User: What is the target, and where does the binder sit on it?

Advisor: It is uL24, a protein of the bacterial large ribosomal subunit. The site is mostly loops and short stretches of strand and helix, rich in lysine and arginine. Every structure and outcome here comes from a model's prediction, not from an experiment.

User: The binder is a helical minibinder of 75 residues.

Target sequence: MAGKAKIRKDDLVAVTIGKERGKTGKVLRVYPDKGRAIVEKLNFQKRHVRKGHPMAQQGGVIEREAPIPLTNLRLICPKCQEKMRPRFQALESGTRVRVCRKCGEQIG

Starting binder: SEYMEDIIDAIFDPIEMAIDAFRRKKGRSANERRAFEARIREYRNRVRALIKAGDFDGLEELHEELHAFFDALVQ

The two are predicted to dock like this:
């Protein structure tokens, strides 16, 4: 599963399940061993930080994106803009690329 | 509905993730394997029953439960 990374950093994804359902955003980070990803501007949760924290010198509460389960996300094809589950295609070089299941174009 | 189709499309993913995570760890006993396989069978049965019933809320809850199960395996 994690070695076949259907969702990668910089992908545009849609949330299809849960509280953020219907929203889209760019993947900032993937935690393949945890099966989760951080998606820009989605799933904010409050954090208490100590005085001196780089994001809040006086301390207090800040908001940061929290990890979203990968299974709540679907890739949005950059070419046809449809959310879908990609399929994999092996190139002669041994590199596997993702292919859009809807339009058939290579995604990377 | 579209939401029901989305959850049906996704619901087996955390089961597959749990299977992969279970297999990565070496030294599993035969008892552990049997218990894990029984848990997976039970989860699959519950998924199929909820799909047959059209129970979206139940599928969403089971999806969260399956992720918690996966999280415990990778701890």
């Amino acid at each position: 599963m994690a070695g076949k990374a259907k969702i990668r950093k910089d992908d545009l994804v849609a949330v299809t399940i849960g509280k953020e359902r219907g929203k889209t955003g760019k993947v900032l980070r993937v935690y393949p061993d945890k099966g989760r990803a951080i998606v820009e501007k989605l799933n904010f949760q409050k954090r208490h930080v100590r005085k001196g924290h780089p994001m809040a010198q006086q301390g207090g509460v800040i908001e940061r994106e929290a990890p979203i389960p990968l299974t709540n996300l679907r890739l949005i094809c950059p070419k046809c803009q449809e959310k879908m589950r990609p399929r994999f295609q092996a190139l002669e070089s041994g590199t596997r690329v993702r292919v859009c299941r809807k339009c058939g174009e290579q995604i990377g | 509905s579209e939401y029901m189709e989305d959850i049906i499309d996704a619901i087996f993913d955390p089961i597959e993730m749990a299977i992969d995570a279970f297999r990565r760890k070496k030294g599993r006993s035969a008892n552990e394997r049997r218990a894990f396989e029984a848990r997976i069978r039970e989860y699959r049965n519950r998924v199929r029953a909820l799909i047959k019933a059209g129970d979206f809320d139940g599928l969403e809850e089971l999806h969260e439960e399956l992720h918690a199960f996966f999280d415990a395996l990778v701890q």

Taking this as the running best, does Arg24→Glu with Val74→His make it less effective at binding?

Advisor: Yes, it is predicted to be less effective. The binder's Arg24, in helix 1, has no lasting target contact, and Val74, in helix 3, only grazes the target's Asp33. The variant cannot be placed reliably, and these sparse contacts don't explain why.

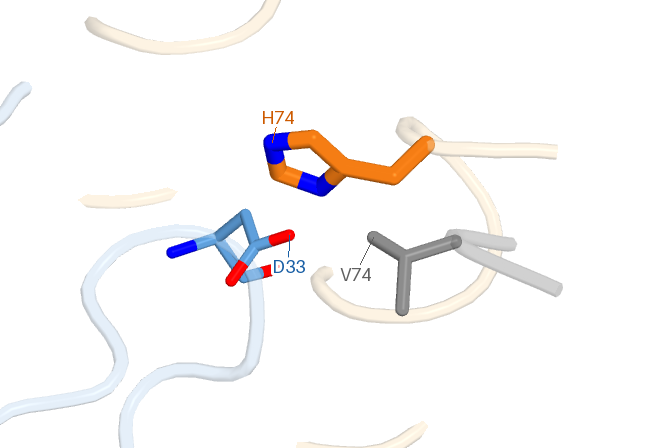
Val74→His near the target's Asp33, with the old side chain gray, the new one orange and target residues blue. Each close-up shows one of several predicted models, with close polar atoms joined by dashes; some don't hold up in repeat predictions, and the text doesn't count them.

User: What happens to binding with Asp9→Gln and Asp20→Trp?

Advisor: It likely goes down. In helix 1, Asp9 forms salt bridges with the target's Arg74 and Arg85, plus a backbone hydrogen bond to Arg85, while Asp20 hydrogen-bonds to the target's Met1 backbone. No dependable pose emerges. Removing acids from a basic site plausibly hurts, but neither mutation is isolated.

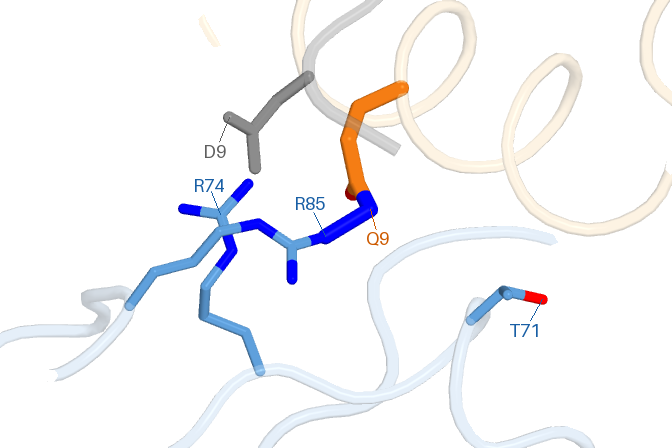
Asp9→Gln with the target's Thr71, Arg74 and Arg85.

User: Characterise the effect of Asp9→Glu alone.

Advisor: Unfavourable: predicted binding suffers, and the pose becomes uncertain. Glutamate keeps the charge but is a methylene longer, so in this design the fit to the target's Arg74 and Arg85 may depend on reach.

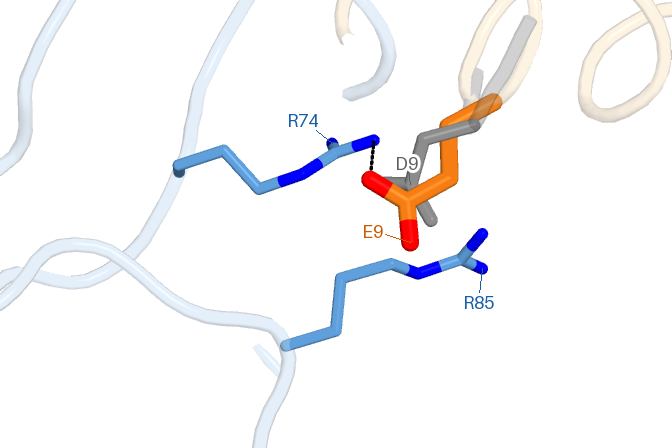
Asp9→Glu beside the target's Arg74 and Arg85.

User: Should Glu60→Asp be considered a downgrade from the running best?

Advisor: Yes, a predicted downgrade. Glu60, in helix 3, merely brushes the target's Ile17 and Gly18, yet the variant has no trustworthy placement. Aspartate is less favourable in helices, which might matter, but the contacts offer no explanation.

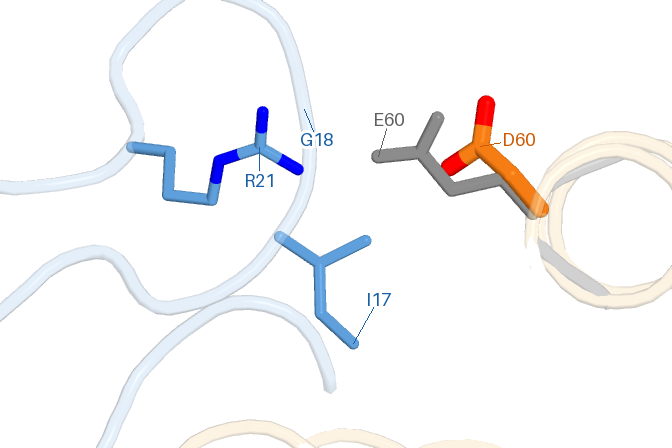
Glu60→Asp, laid onto the earlier design's pose, with the target's Ile17, Gly18 and Arg21.

User: Do Tyr3→Glu and Val74→Ile make this a better binder?

Advisor: No, it is predicted to be about the same. Glu3, in helix 1, rests against the target's Arg21 as Tyr3 does, and Ile74 leans on the target's Lys34 instead of grazing Asp33. The effects could be small or could cancel. The starting design remains the running best.

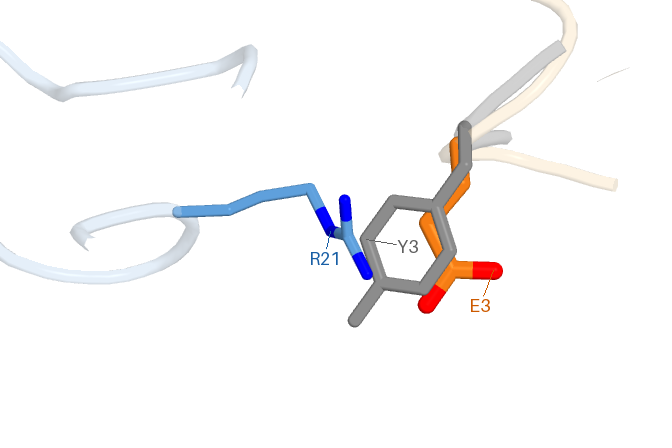
Tyr3→Glu next to the target's Arg21.

User: Does Phe70→Gln render the binder less effective?

Advisor: Yes, less effective in the prediction. Phe70, in helix 3, lies against the target's Lys34, and with glutamine no convincing pose is found. A broad ring probably covers the lysine's hydrocarbon stem better than a flexible amide can.

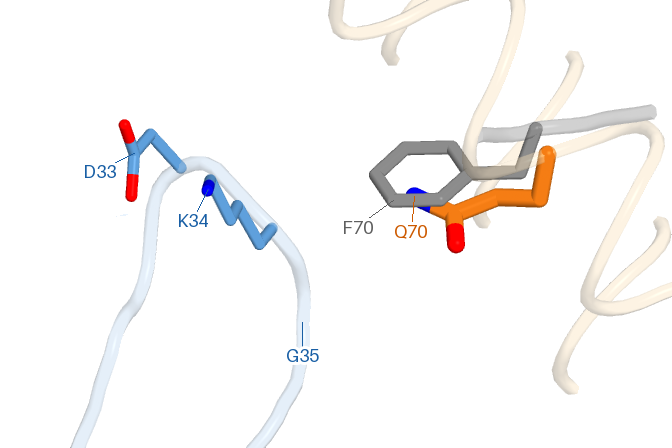
Phe70→Gln with the target's Asp33, Lys34 and Gly35.

User: What happens to binding in the His67→Ile variant?

Advisor: It likely goes up, by a large margin. His67, in helix 3, touches the target's Pro69 and Thr71 and hydrogen-bonds to Thr71. Ile67 keeps only Pro69, while the binder's Phe70 gains contact with the target's Gly35. A nonpolar side chain seems to suit the proline ring enough to outweigh the lost hydrogen bond. This becomes the running best.

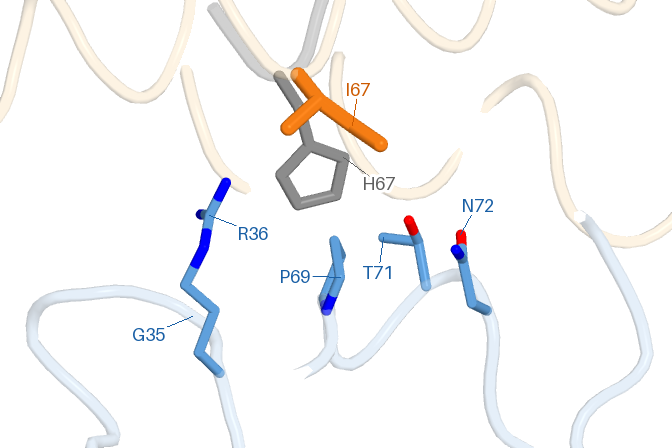
His67→Ile among the target's Gly35, Arg36, Pro69, Thr71 and Asn72.

User: Characterise the effect of Tyr3→Glu on this new design.

Advisor: Unfavourable: modelled binding suffers. Here Tyr3 contacts the target's Ile17 and Arg21 and hydrogen-bonds to the Gly18 backbone. Glu3 adds a salt bridge to Arg21 but loses Ile17 and Gly18. The tyrosine does more here than in the starting design, which may be why replacing it now costs something.

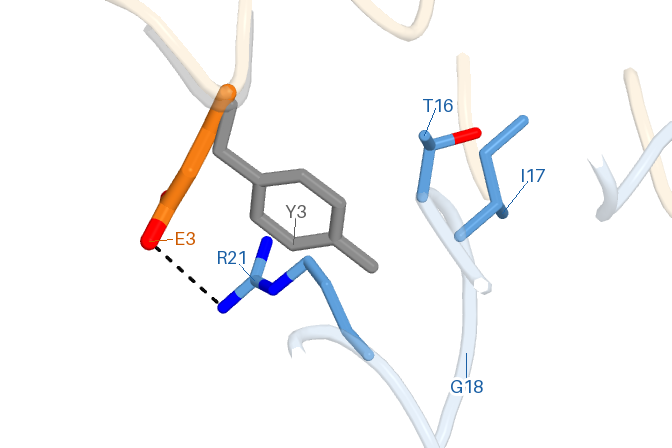
Tyr3→Glu with the target's Thr16, Ile17, Gly18 and Arg21.

User: Is Tyr3→Glu together with Asp9→Glu a downgrade from the running best?

Advisor: Yes, an expected downgrade. Glu3 retains only its contact with the target's Arg21. Glu9 keeps the backbone hydrogen bond to the target's Arg85 but loses the salt bridges to Arg74 and Arg85. Since Tyr3→Glu already hurts alone, the share due to Glu9 is unclear.

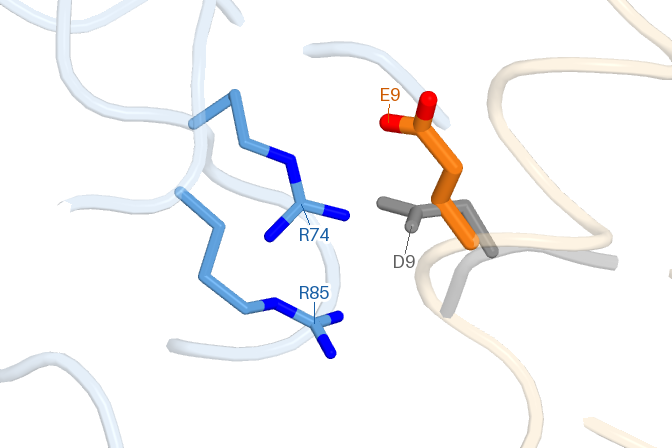
Asp9→Glu with the target's Arg74 and Arg85.

User: Do Asp9→Glu and Ala10→Phe make this a better binder?

Advisor: No, a far worse one by prediction, with no reliable pose. Ala10, in helix 1, lightly touches the target's Ile17, Thr71, Arg74 and Arg85. A ring may not fit among them, though disturbing Asp9's salt bridges could also contribute.

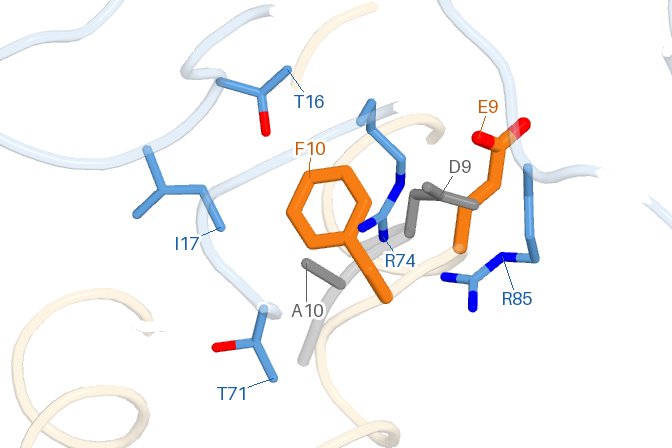
Ala10→Phe and Asp9→Glu, laid onto the earlier design's pose, with the target's Thr16, Ile17, Thr71, Arg74 and Arg85.

User: Does Asp6→Tyr render the binder less effective?

Advisor: Yes, it is predicted to be much less effective. Asp6, in helix 1, sits against the target's Thr16 and pairs with Arg21 and Lys83. The variant cannot be placed with confidence, probably because tyrosine removes the charge and adds bulk between those basic residues.

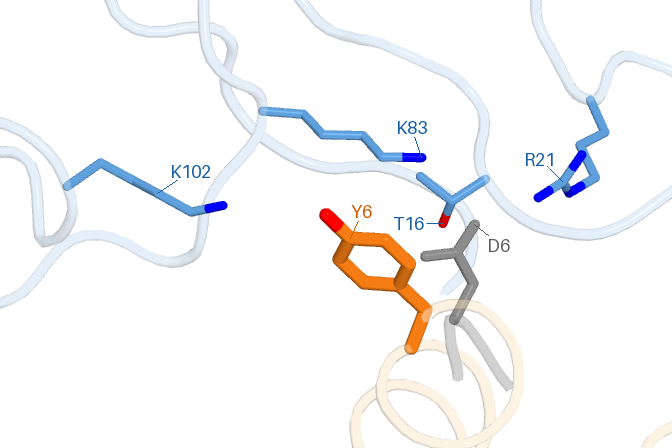
Asp6→Tyr, laid onto the earlier design's pose, with the target's Thr16, Arg21, Lys83 and Lys102.

User: What happens to binding with Phe12→Glu and Pro14→Gln?

Advisor: It likely goes up, and this becomes the running best. Both lie in helix 1. Phe12 has no steady partner, whereas Glu12 forms a salt bridge with the target's Arg85. Gln14 keeps proline's contact with the target's Thr71 and adds a hydrogen bond to it.

Nearby, the binder's Ala10 settles against Ile17 and Thr71, its Asp13 and Met17 leave Thr71, and its Asp9 trades the backbone hydrogen bond to Arg85 for packing. Replacing proline may also regularise the helix, but neither mutation can take sole credit.

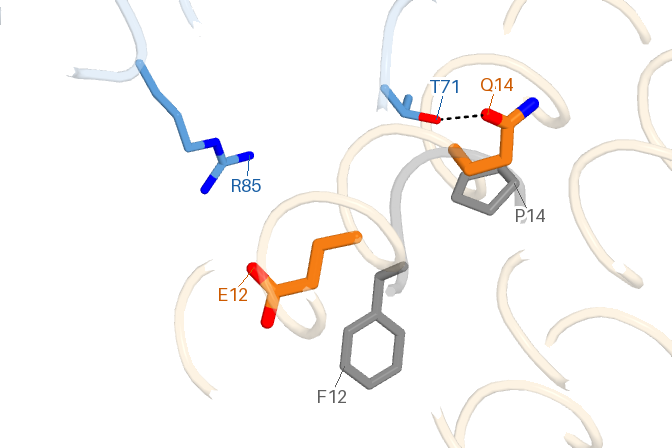
Pro14→Gln and Phe12→Glu with the target's Thr71 and Arg85.

User: Characterise the effect of Ala10→Tyr.

Advisor: Strongly unfavourable: predicted binding suffers greatly, and no credible pose remains. Ala10 nestles against the target's Ile17 and Thr71. This single mutation supports the inference that the spot has no room for a ring.

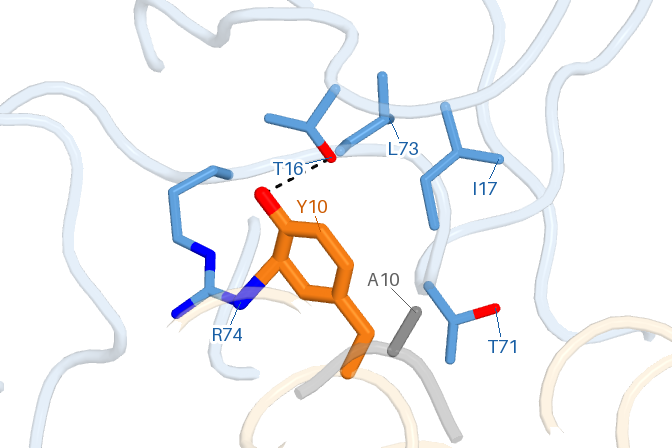
Ala10→Tyr among the target's Thr16, Ile17, Thr71, Leu73 and Arg74.

User: Should His63→Arg with Phe70→Tyr count as a downgrade?

Advisor: Yes, a computed downgrade. His63, in helix 3, touches the target's Ile17 and Thr71 and hydrogen-bonds to Thr71. Arg63 keeps Ile17 but leaves Thr71 and bonds to Asn72. Tyr70 preserves the contacts with the target's Lys34 and Gly35. That casts suspicion on the arginine, which also brings positive charge to a basic site, but it is not isolated.

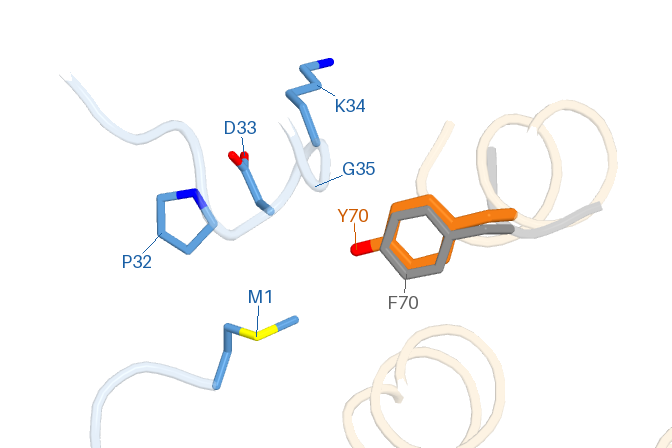
Phe70→Tyr with the target's Met1, Pro32, Asp33, Lys34 and Gly35.

User: Does Asp9→Glu make the current running best a better binder?

Advisor: No, it is modelled as essentially no different. Here Asp9 lies against the target's Arg85 and pairs with it. Glu9 keeps the packing and moves the salt bridge to Arg74. Since the same mutation hurts the starting design, tolerance for the longer acid apparently depends on its surroundings. Asp9 stays.

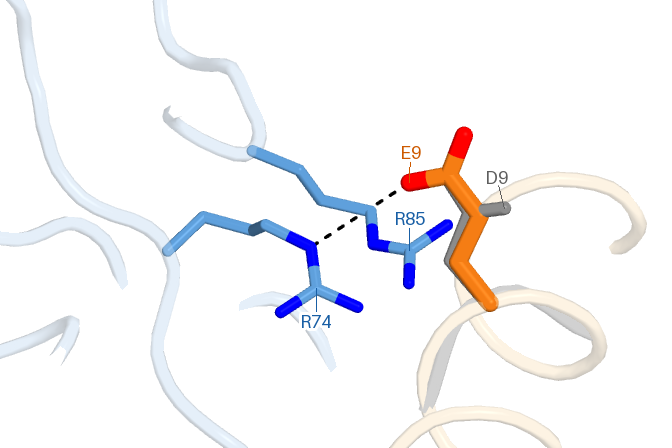
Asp9→Glu near the target's Arg74 and Arg85.

User: Does Glu12→His render the binder less effective?

Advisor: No, it is predicted to be about equally effective. His12 loses the salt bridge to the target's Arg85 and finds no steady partner. The binder's Asp9 stops packing against Arg85, while its Arg24 reaches the target's Met1. The bridge looks dispensable, hinting that the earlier gain owes more to Gln14 or to removing Phe12. Glu12 stays.

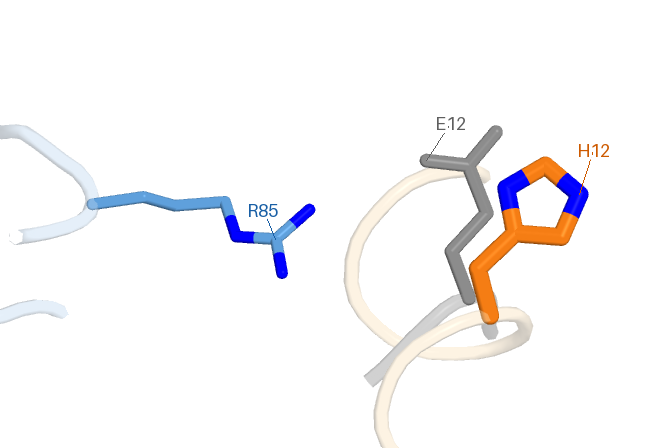
Glu12→His beside the target's Arg85.

User: What happens to binding in the Asp13→Glu variant?

Advisor: It likely stays put. Asp13, in helix 1, pairs with the target's Lys6, Arg74 and Arg85. Glu13 gives up Arg74 but lies against Thr71 and Arg85. Elsewhere, the binder's Arg24 gains the target's Met1, its Asp6 loses Lys83, and its His63 loses Ile17. These exchanges seem to balance, and Asp13 is kept.

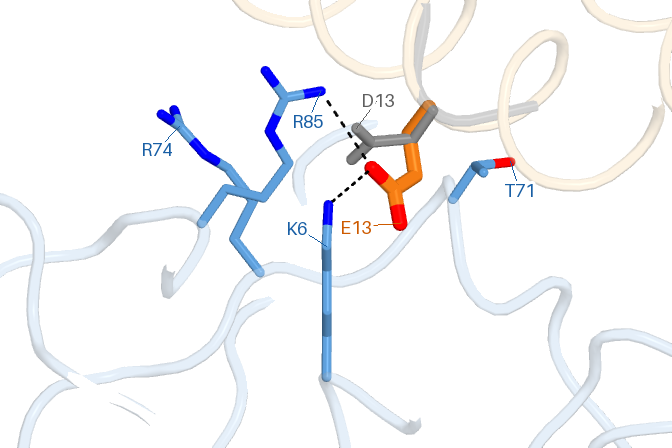
Asp13→Glu with the target's Lys6, Thr71, Arg74 and Arg85.

User: Characterise the effect of Tyr3→Val with Ala10→Ser.

Advisor: Neutral: predicted binding is about unaltered, so neither is carried forward. Val3 keeps the target's Arg21 but loses Ile17. Ser10 also loses Ile17, but stays against Thr71 and hydrogen-bonds to its backbone and to Arg74. Serine seems small enough to fit, and its bonds may offset the lost packing.

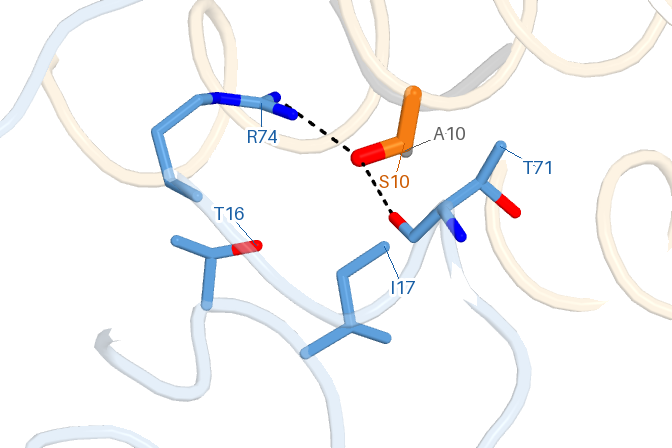
Ala10→Ser with the target's Thr16, Ile17, Thr71 and Arg74.

User: Which design is best overall?

Advisor: The one carrying His67→Ile, Phe12→Glu and Pro14→Gln. It is predicted to bind far better than the start, with a confidently modelled interface.

Final binder: SEYMEDIIDAIEDQIEMAIDAFRRKKGRSANERRAFEARIREYRNRVRALIKAGDFDGLEELHEELIAFFDALVQ

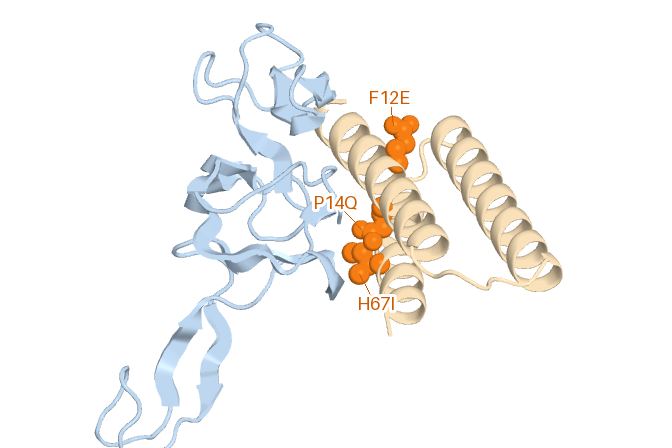
The whole final complex, target pale blue and binder pale orange, with side chains that differ from the start as orange spheres.

User: So what does this target want from a binder?

Advisor: The predictions favour an acidic face on helix 1. The binder's Asp6 meets the target's Arg21 and Lys83, while Asp9 and Asp13 serve the cluster of Lys6, Arg74 and Arg85. Glutamate is tolerated at 13, and at 9 only in some settings; position 12 need not be acidic. Binder position 10 should stay small, alanine or perhaps serine. Tyr3 usefully covers the target's Ile17, and Gln14 offers a hydrogen bond to Thr71.

On helix 3, they favour nonpolar isoleucine at 67 against the target's Pro69, the clearest single gain, along with phenylalanine at 70 over Lys34 and Gly35, and probably histidine at 63 beside Thr71.

They disfavour rings at binder positions 6 and 10, glutamine at 70, aspartate at 60, and glutamate at 3 once Ile67 is present. Even on this basic surface, a new salt bridge may not repay the loss of well-fitted packing.